Mutations in a minibinder designed against ribosomal protein S7

The target is ribosomal protein S7 from Streptophytina.

Target sequence: MTHSILSLIHELNPNQKALIHKFVNILMTQGKKTKSRQILFQTIEVLRESLPPSDEKDKHKPTQITIDYLFQAISNVQPLLEVKKIRIAGSTQWIPSTISVNRQQTLAIRWILEAAKKRPSVRVSFPDRSKGTRFSHKLAAEILEASKKTGFARKKRDELHKLAEANRSFSHYRWWSL

Starting minibinder: DEEYREVKYEIKMVLIAVANILSERDLERLVRLARRFLETQDAERFIRGLAGFSSVISPDVIQTFERIAAKLQ

This is the structural model for those sequences.
């Protein structure tokens, strides 16, 4: 059990706690809740090892910085709109639509997890080569890329935005495009 | 520069989403707000606020953004 991560999670503000819980819950749709928490904690540890060391006495500082990277990754993957498929007279139309913050976060986490699953195998330097350990390395790599506005999850967001742009209403933009 | 271009693109995405539910006048108000926030380098805050309220946007929400913008510079 990674006690320092649990301790730090208890000190997060309510919105951050809710986002962590949402992440675990979405992971759980792929498996057991207990294993999902272990995967997330191991992912945070792997991610922490790619960050510069802290010279402060506070043992929580490196882990806090690592968790901030997770939040930044989610924020960078959150779409700013969505596109709804509507069937009219046998044809399909794609309508750009508003999106709630809750759904933005759900989609972002979902895309990060999907992207991690699709990553090629990564070398594991730990003695433990279990399937959960390999996924945690894939997930950490995806989170690191997303925090830099790159990677497959970020690309998915960008593709949605391009689809929305291609389907925008022409008459509504003439005033602002100048 | 690349940062400015990305910010403009993100504002465009939010405007595309809300354009389907706003009057032309209210959309023009949001475009003017977007220009104001771009000029003052508060664009990221504007994007996050507008994205967060896009599903409940109303004249009252727009007026709130206008009051915030009036306090800039």
């Amino acid at each position: 059990m990674t006690h320092s991560i649990l301790s730090l999670i208890h000190e997060l503000n309510p919105n951050q706690k809710a986002l962590i819980h949402k992440f675990v819950n979405i992971l759980m749709t792929q498996g057991k809740k207990t294993k999902s928490r272990q995967i997330l904690f191991q992912t945070i540890e792997v991610l922490r090892e790619s960050l510069p060391p802290s010279d402060e006495k506070d043992k929580h500082k490196p882990t806090q910085i690592t968790i901030d990277y997770l939040f930044q990754a989610i924020s960078n993957v959150q779409p700013l709109l969505e596109v709804k498929k509507i069937r009219i007279a046998g044809s399909t139309q794609w309508i750009p639509s508003t999106i709630s913050v809750n759904r933005q976060q759900t989609l972002a986490i979902r895309w990060i997890l999907e992207a991690a699953k699709k990553r090629p195998s990564v070398r594991v330097s730990f003695p433990d080569r279990s399937k959960g350990t390999r996924f945690s390395h894939k997930l950490a790599a995806e989170i690191l890329e997303a925090s830099k506005k790159t990677g497959f999850a970020r690309k998915k967001r960008d593709e949605l935005h391009k689809l929305a742009e291609a389907n925008r209403s022409f008459s509504h933009y003439r005033w602002w495009s100048l | 520069d690349e940062e400015y271009r990305e910010v403009k693109y993100e504002i465009k995405m939010v405007l595309i989403a809300v354009a389907n539910i706003l009057s032309e006048r209210d959309l023009e108000r949001l475009v003017r707000l977007a220009r104001r926030f771009l000029e003052t380098q508060d664009a990221e805050r504007f994007i996050r606020g507008l994205a967060g309220f896009s599903s409940v946007i109303s004249p009252d929400v727009i007026q709130t953004f206008e009051r915030i913008a009036a306090k800039l510079q």

All structures and outcomes described here are computed predictions, and none has been measured experimentally.

1. Met13→Asn + Val14→Ile alters the binder's first helix, where Met13 rests against target Leu80, Leu81 and His161, and Val14 against Leu80. The mutant ranks far lower than the starting design, which remains the parent sequence. No reliable complex is predicted, perhaps because a short, polar asparagine suits the leucine patch poorly, although Ile14 may contribute.

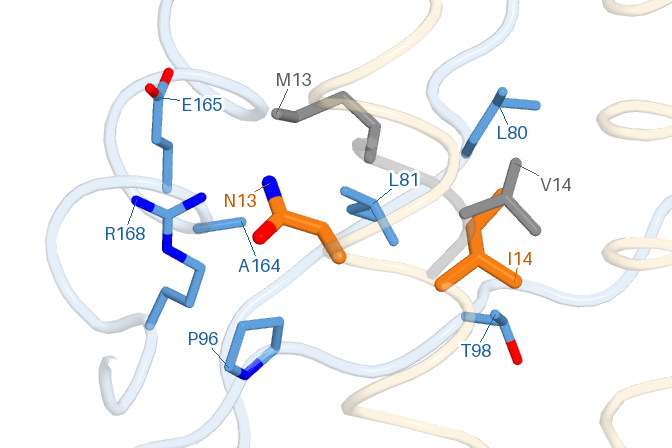
Met13→Asn + Val14→Ile, with old side chains in gray, new ones in orange and target residues, including Leu80 and Leu81, in blue. The close-ups each come from a single predicted structure, whose polar contacts are dashed; a bond that most other predictions lack is treated as absent in the text.

2. Ile16→Glu + Ala43→Val replaces a first-helix residue touching target Leu81, Pro96, Glu165 and Arg168, and a third-helix residue without persistent target contacts. The pair is predicted to be beneficial and is carried into the parent sequence. Glu16 forms a salt bridge with target Arg168 and meets Trp176, while the binder shifts and its Asp60 reaches target Ser100 and Val101. Charge pairing may help, but an indirect effect of Val43 cannot be excluded.

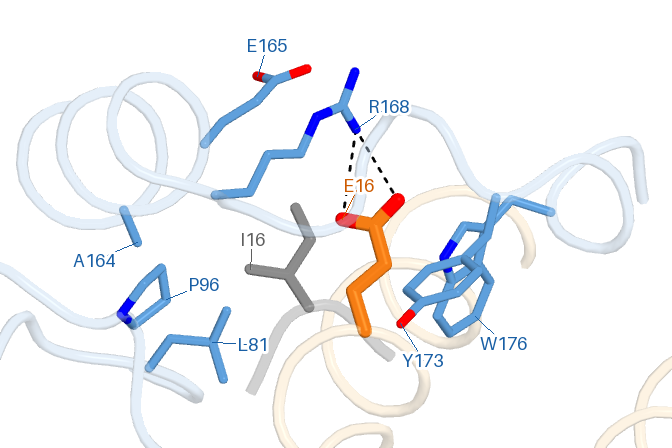
Ile16→Glu among target Leu81, Pro96, Arg168 and Trp176.

3. In Asn20→Asp + Ile68→Val, the first-helix asparagine has no stable partner, and the fourth-helix isoleucine touches target Leu80. The mutations are predicted to be neutral and are not kept. Asp20 hydrogen-bonds to target His172 and Val68 still reaches Leu80; the new bond may only repay the cost of stripping water from a carboxylate.

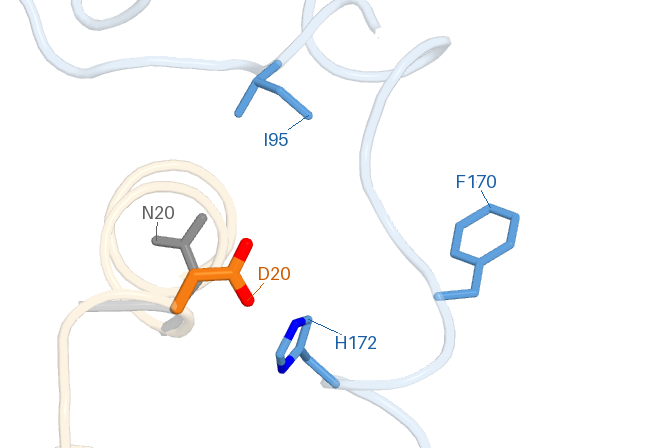
Asn20→Asp beside target Ile95, Phe170 and His172.

4. Glu10→Lys + Glu16→Arg reverses two first-helix charges that pair with target Arg157 and Arg168, respectively. The result is a large predicted loss, and the parent sequence stands. The binder cannot be placed with confidence, plausibly because both new cations would face arginines.

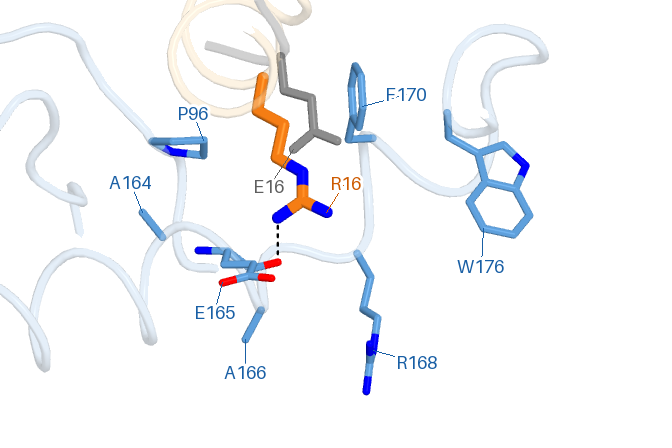
Glu16→Arg with target Glu165, Arg168 and Trp176.

5. Lys12→Arg + Glu16→Leu changes a first-helix lysine bonded to the backbone of target Leu178 and the glutamate paired with Arg168. This mutant is a better predicted binder and becomes the parent sequence. Arg12 hydrogen-bonds to the backbone of target Trp176 and lies against Trp176 and Leu178, while Leu16 nestles among target Leu81, Pro96, Ala164, Arg168, His172 and Trp176. Broader nonpolar packing may outweigh the lost salt bridge, though neither mutation is tested alone.

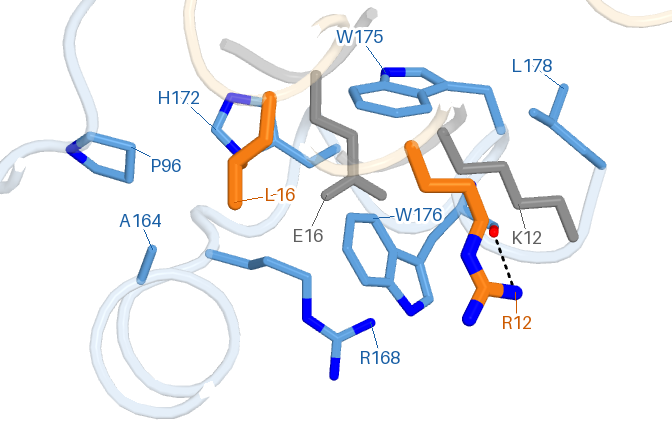
Lys12→Arg + Glu16→Leu against target Pro96, Arg168, His172, Trp176 and Leu178.

6. Glu6→Asp + Lys8→Arg preserves both charges early in the first helix, where Glu6 pairs with target Lys149 and Arg154 and Lys8 bonds to the backbone of target Ser177. The mutant ranks about level with the parent sequence, which is retained. Asp6 keeps both salt bridges, suggesting that charge matters more than length here; Arg8 adds contact with target Leu178 without a net benefit.

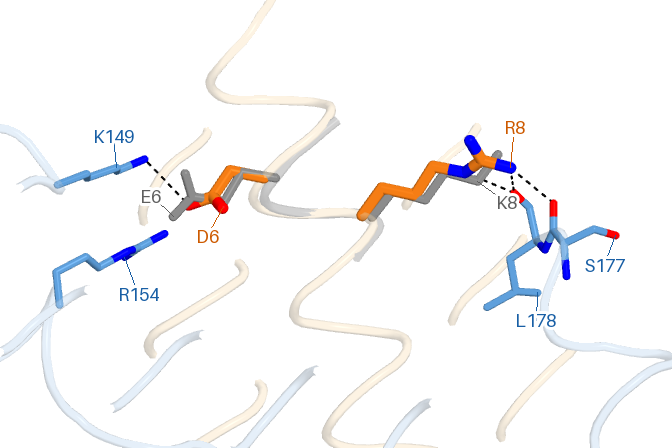
Glu6→Asp + Lys8→Arg with target Lys149, Arg154, Ser177 and Leu178.

7. Gln63→Ile + Ala70→Arg lies in the fourth helix, where Gln63 touches target Val101 and Ala70 has no lasting partner. The predicted effect is neutral, and neither mutation is adopted. Ile63 still meets Val101 and Arg70 finds no steady contact, so both positions appear tolerant.

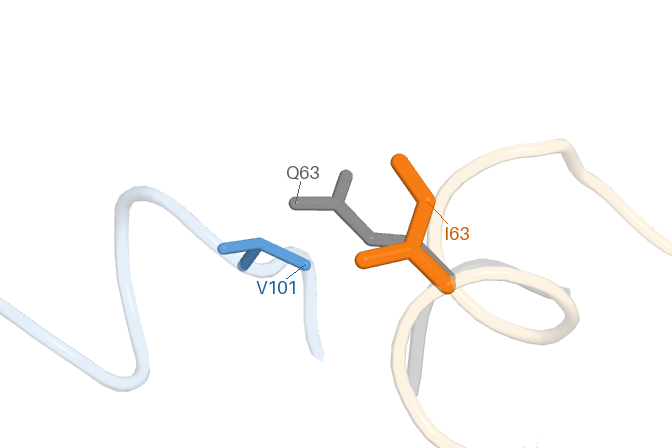
Gln63→Ile next to target Val101.

8. Arg35→Gln + Arg67→Leu removes two binder arginines: Arg35, in the second helix, grazes target Leu178, while Arg67, in the fourth, hydrogen-bonds to target Ser75 and Gln104. The mutant is a poorer predicted binder and is set aside. Gln35 has no stable contact, and Leu67 leans on target Val101. The likelier cause is that a leucine side chain cannot replace the hydrogen bonds of Arg67.

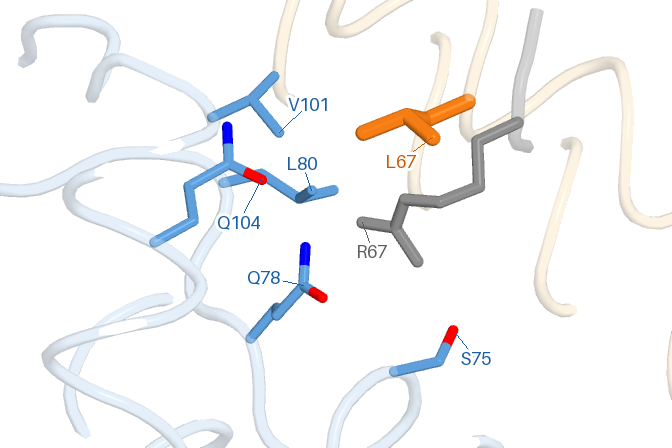
Arg67→Leu near target Ser75, Val101 and Gln104.

9. Glu6→Trp + Ile68→Phe puts aromatic rings in place of the partner of target Lys149 and Arg154 and a neighbour of target Leu80. The combination is predicted to be strongly deleterious and is discarded. Trp6 touches Lys149 and Phe68 touches Leu80, but the salt bridges from binder positions 3 and 6 disappear. Lost charge pairing probably matters, and the bulk of Phe68 may add to the cost.

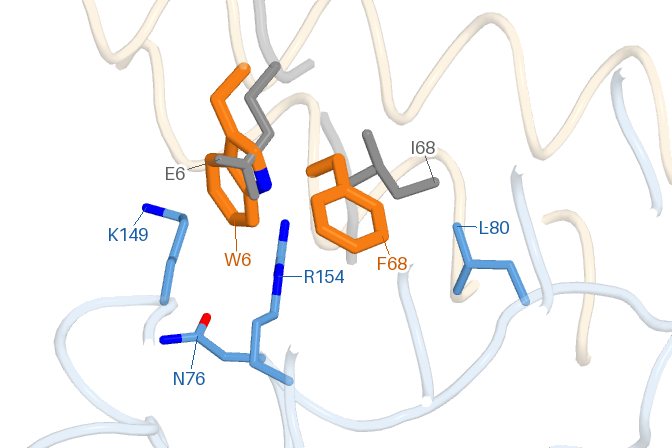
Glu6→Trp + Ile68→Phe with target Leu80, Lys149 and Arg154.

10. Glu3→Tyr + Leu38→Lys replaces a first-helix acid paired with target Lys149 and a second-helix leucine resting on target Leu178. The mutant ranks lower and is not kept. Tyr3 has no regular partner, Lys38 bonds to the Leu178 backbone, and binder Arg12 and Asp60 lose contacts. Either the missing salt bridge or reduced packing around Leu178 could be responsible.

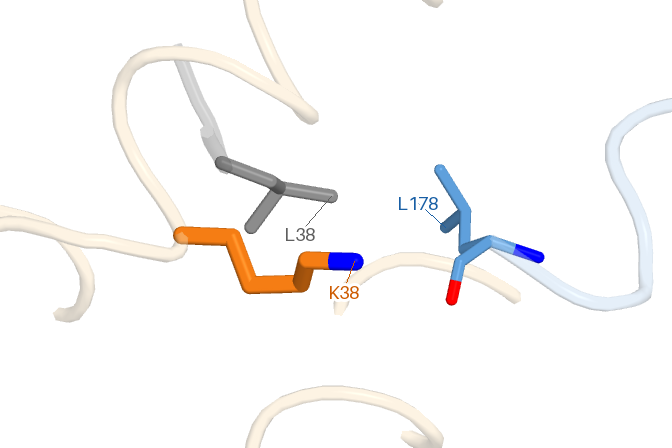
Leu38→Lys beside target Leu178.

11. Arg12→Gln + Asp60→Ser removes the charges from a residue lying on target Trp176 and Leu178 and a fourth-helix residue lying on target Ser100 and Val101. Neither gain nor loss is predicted, so the parent sequence stays. Gln12 and Ser60 preserve the hydrogen bonds to the Trp176 and Val101 backbones, which suggests that neither site needs a charge.

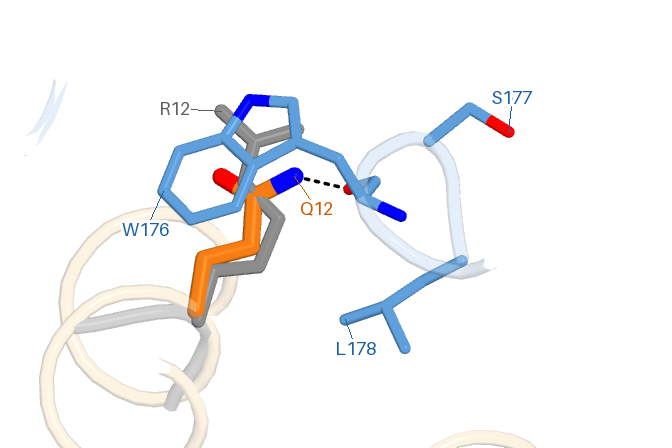
Arg12→Gln along target Trp176, Ser177 and Leu178.

12. Lys8→Arg + Gln63→Ala alters the residues that contact the target's Ser177 backbone and Val101, respectively. The pair is predicted to be neutral and is left behind. Arg8 also engages target Leu178, whereas Ala63 only brushes Val101 and binder Asp60 loses its hydrogen bond there. These changes may cancel, or each may matter little.

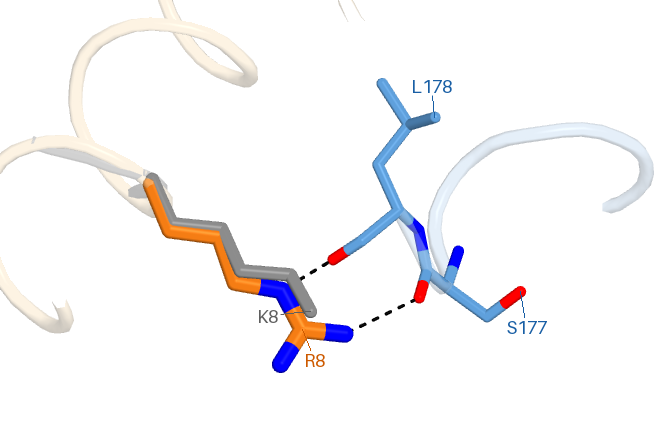
Lys8→Arg with target Ser177 and Leu178.

13. Leu16→Ile + Asp60→Gln restores the starting residue between target Leu81, Pro96 and Trp176, and lengthens the side chain at target Ser100 and Val101. The ranking is essentially unchanged, as is the parent sequence. Both new residues keep these contacts. Since isoleucine serves about as well here, the earlier gains may owe something to binder Arg12 or Val43.

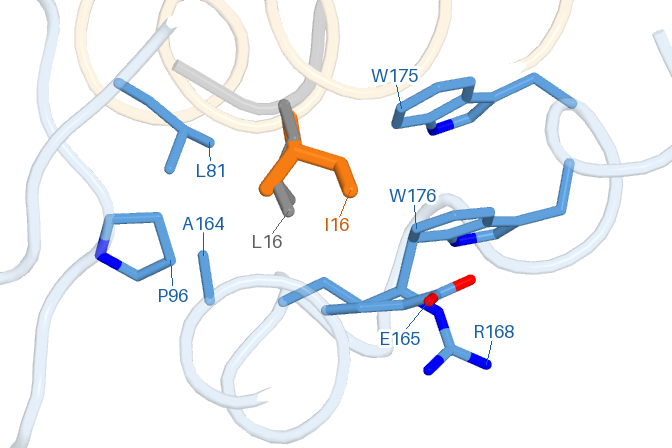
Leu16→Ile among target Leu81, Pro96, Glu165, Arg168 and Trp176.

14. Met13→Leu + Leu38→Phe exchanges hydrophobic residues, the first touching target Leu80, Leu81, His161 and Trp176, the second Leu178. The mutant is a comparable predicted binder and is not adopted. Leu13 retains all but Leu80 and Phe38 still covers Leu178, although binder Leu16 loses some packing. Nonpolar character seems more important than exact shape.

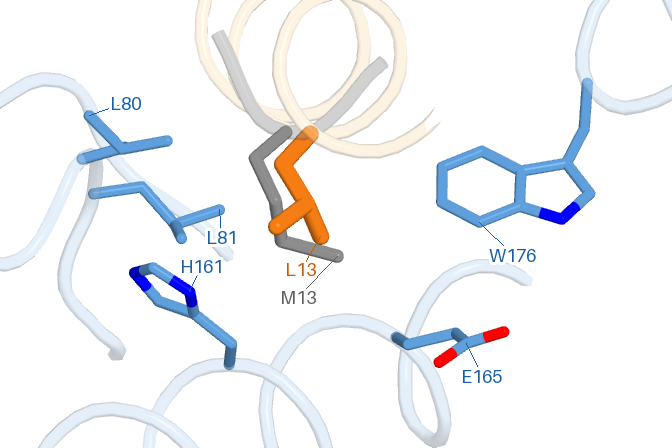
Met13→Leu against target Leu80, Leu81, His161 and Trp176.

15. Arg12→Gln + Asn20→Thr changes residues that hydrogen-bond to the target backbone at Trp176 and Pro96, respectively. The prediction is neutral, leaving the parent sequence in place. Gln12 maintains its bond and packing, while Thr20 only skims target Ile95, Pro96 and Ser97, so the bond to Pro96 appears dispensable.

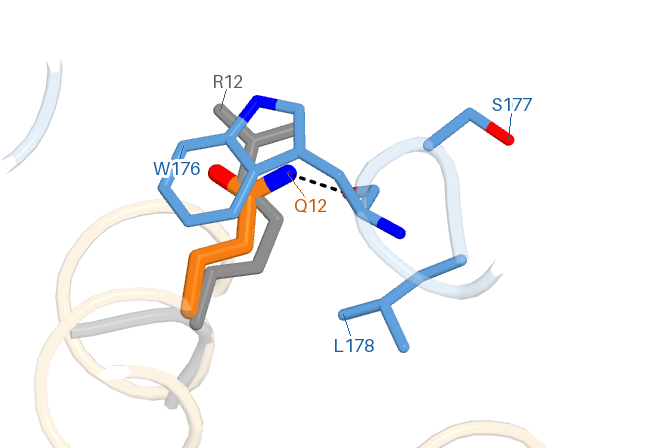
Arg12→Gln beside target Trp176, Ser177 and Leu178.

16. Asp60→Ile + Arg67→Gln alters the fourth helix, where Asp60 bonds to the backbone of target Val101 and Arg67 to target Ser75 and Gln104. A large predicted loss follows, and the mutant is dropped. Ile60 contacts only target Ser100, Gln67 scarcely reaches Val101 and Gln104, and binder Thr64 loses its bond to Gln104. The helix's polar anchoring seems to fail; both mutants lacking Arg67 rank lower, although neither isolates it.

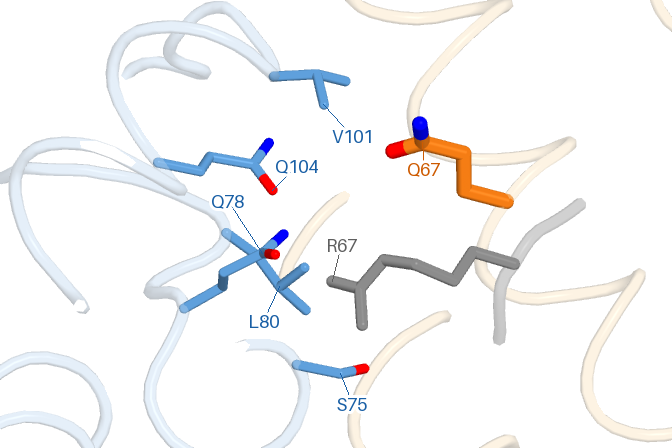
Arg67→Gln near target Ser75, Val101 and Gln104.

17. Glu3→Gln + Leu16→Val neutralises a partner of target Lys149 and shortens the residue packed among target Leu81, Pro96, Arg168 and Trp176. The mutant ranks alongside the parent sequence and does not replace it. Gln3 hydrogen-bonds to Lys149 and Val16 keeps those neighbours while losing target Ala164 and His172, so a polar bond and a smaller hydrophobic group apparently suffice.

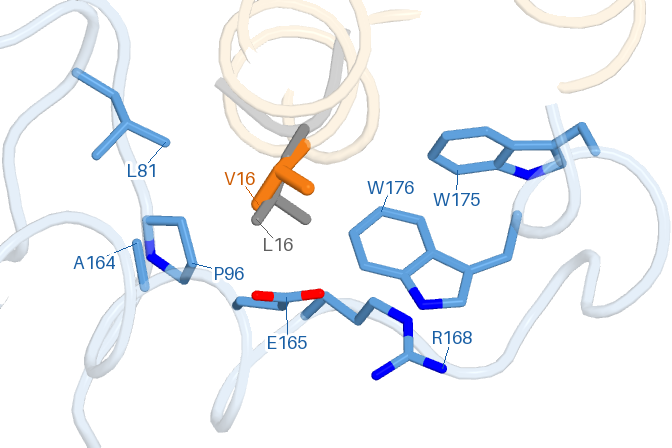
Leu16→Val among target Leu81, Pro96, Arg168 and Trp176.

The best design overall is mutant 5, carrying Lys12→Arg + Ile16→Leu + Ala43→Val relative to the start. It ranks far higher than the starting design, and its interface is predicted with confidence.

Final sequence: DEEYREVKYEIRMVLLAVANILSERDLERLVRLARRFLETQDVERFIRGLAGFSSVISPDVIQTFERIAAKLQ

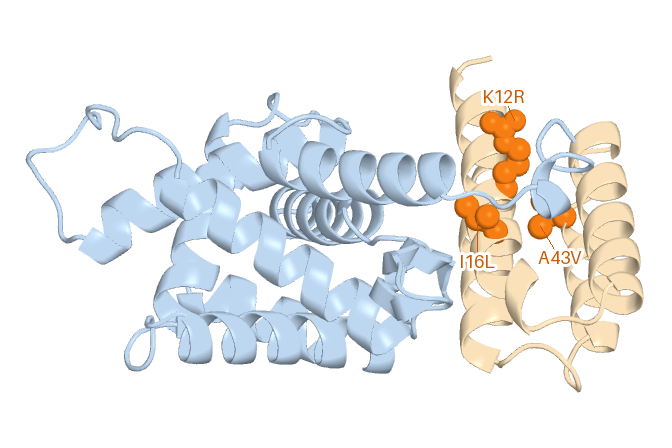
The final complex, with the target in pale blue, the binder in pale orange and side chains that differ from the start as orange spheres.

Against this target, the predictions favor an interface carried by the binder's first and fourth helices. On the first, they favor acids at positions 6 and 10, facing target Lys149, Arg154 and Arg157, with an acid or amide at 3. Nonpolar residues suit the surface around target Leu81 and Trp176: methionine or leucine at 13, and leucine, isoleucine or valine at 16. Arginine or glutamine at 12 and a hydrophobic residue at second-helix position 38 hold the target's C-terminal tail. On the fourth helix, the predictions favor Arg67 for bonding to target Ser75 and Gln104, and a polar residue at 60, while binder positions 8, 20, 63 and 70 tolerate the substitutions tried. Because all mutations come in pairs, the changes to avoid are inferences: positive charges at 10 and 16, a small polar residue at 13, aromatic rings at 3, 6 and 68, lysine at 38, and loss of the fourth helix's hydrogen bonds.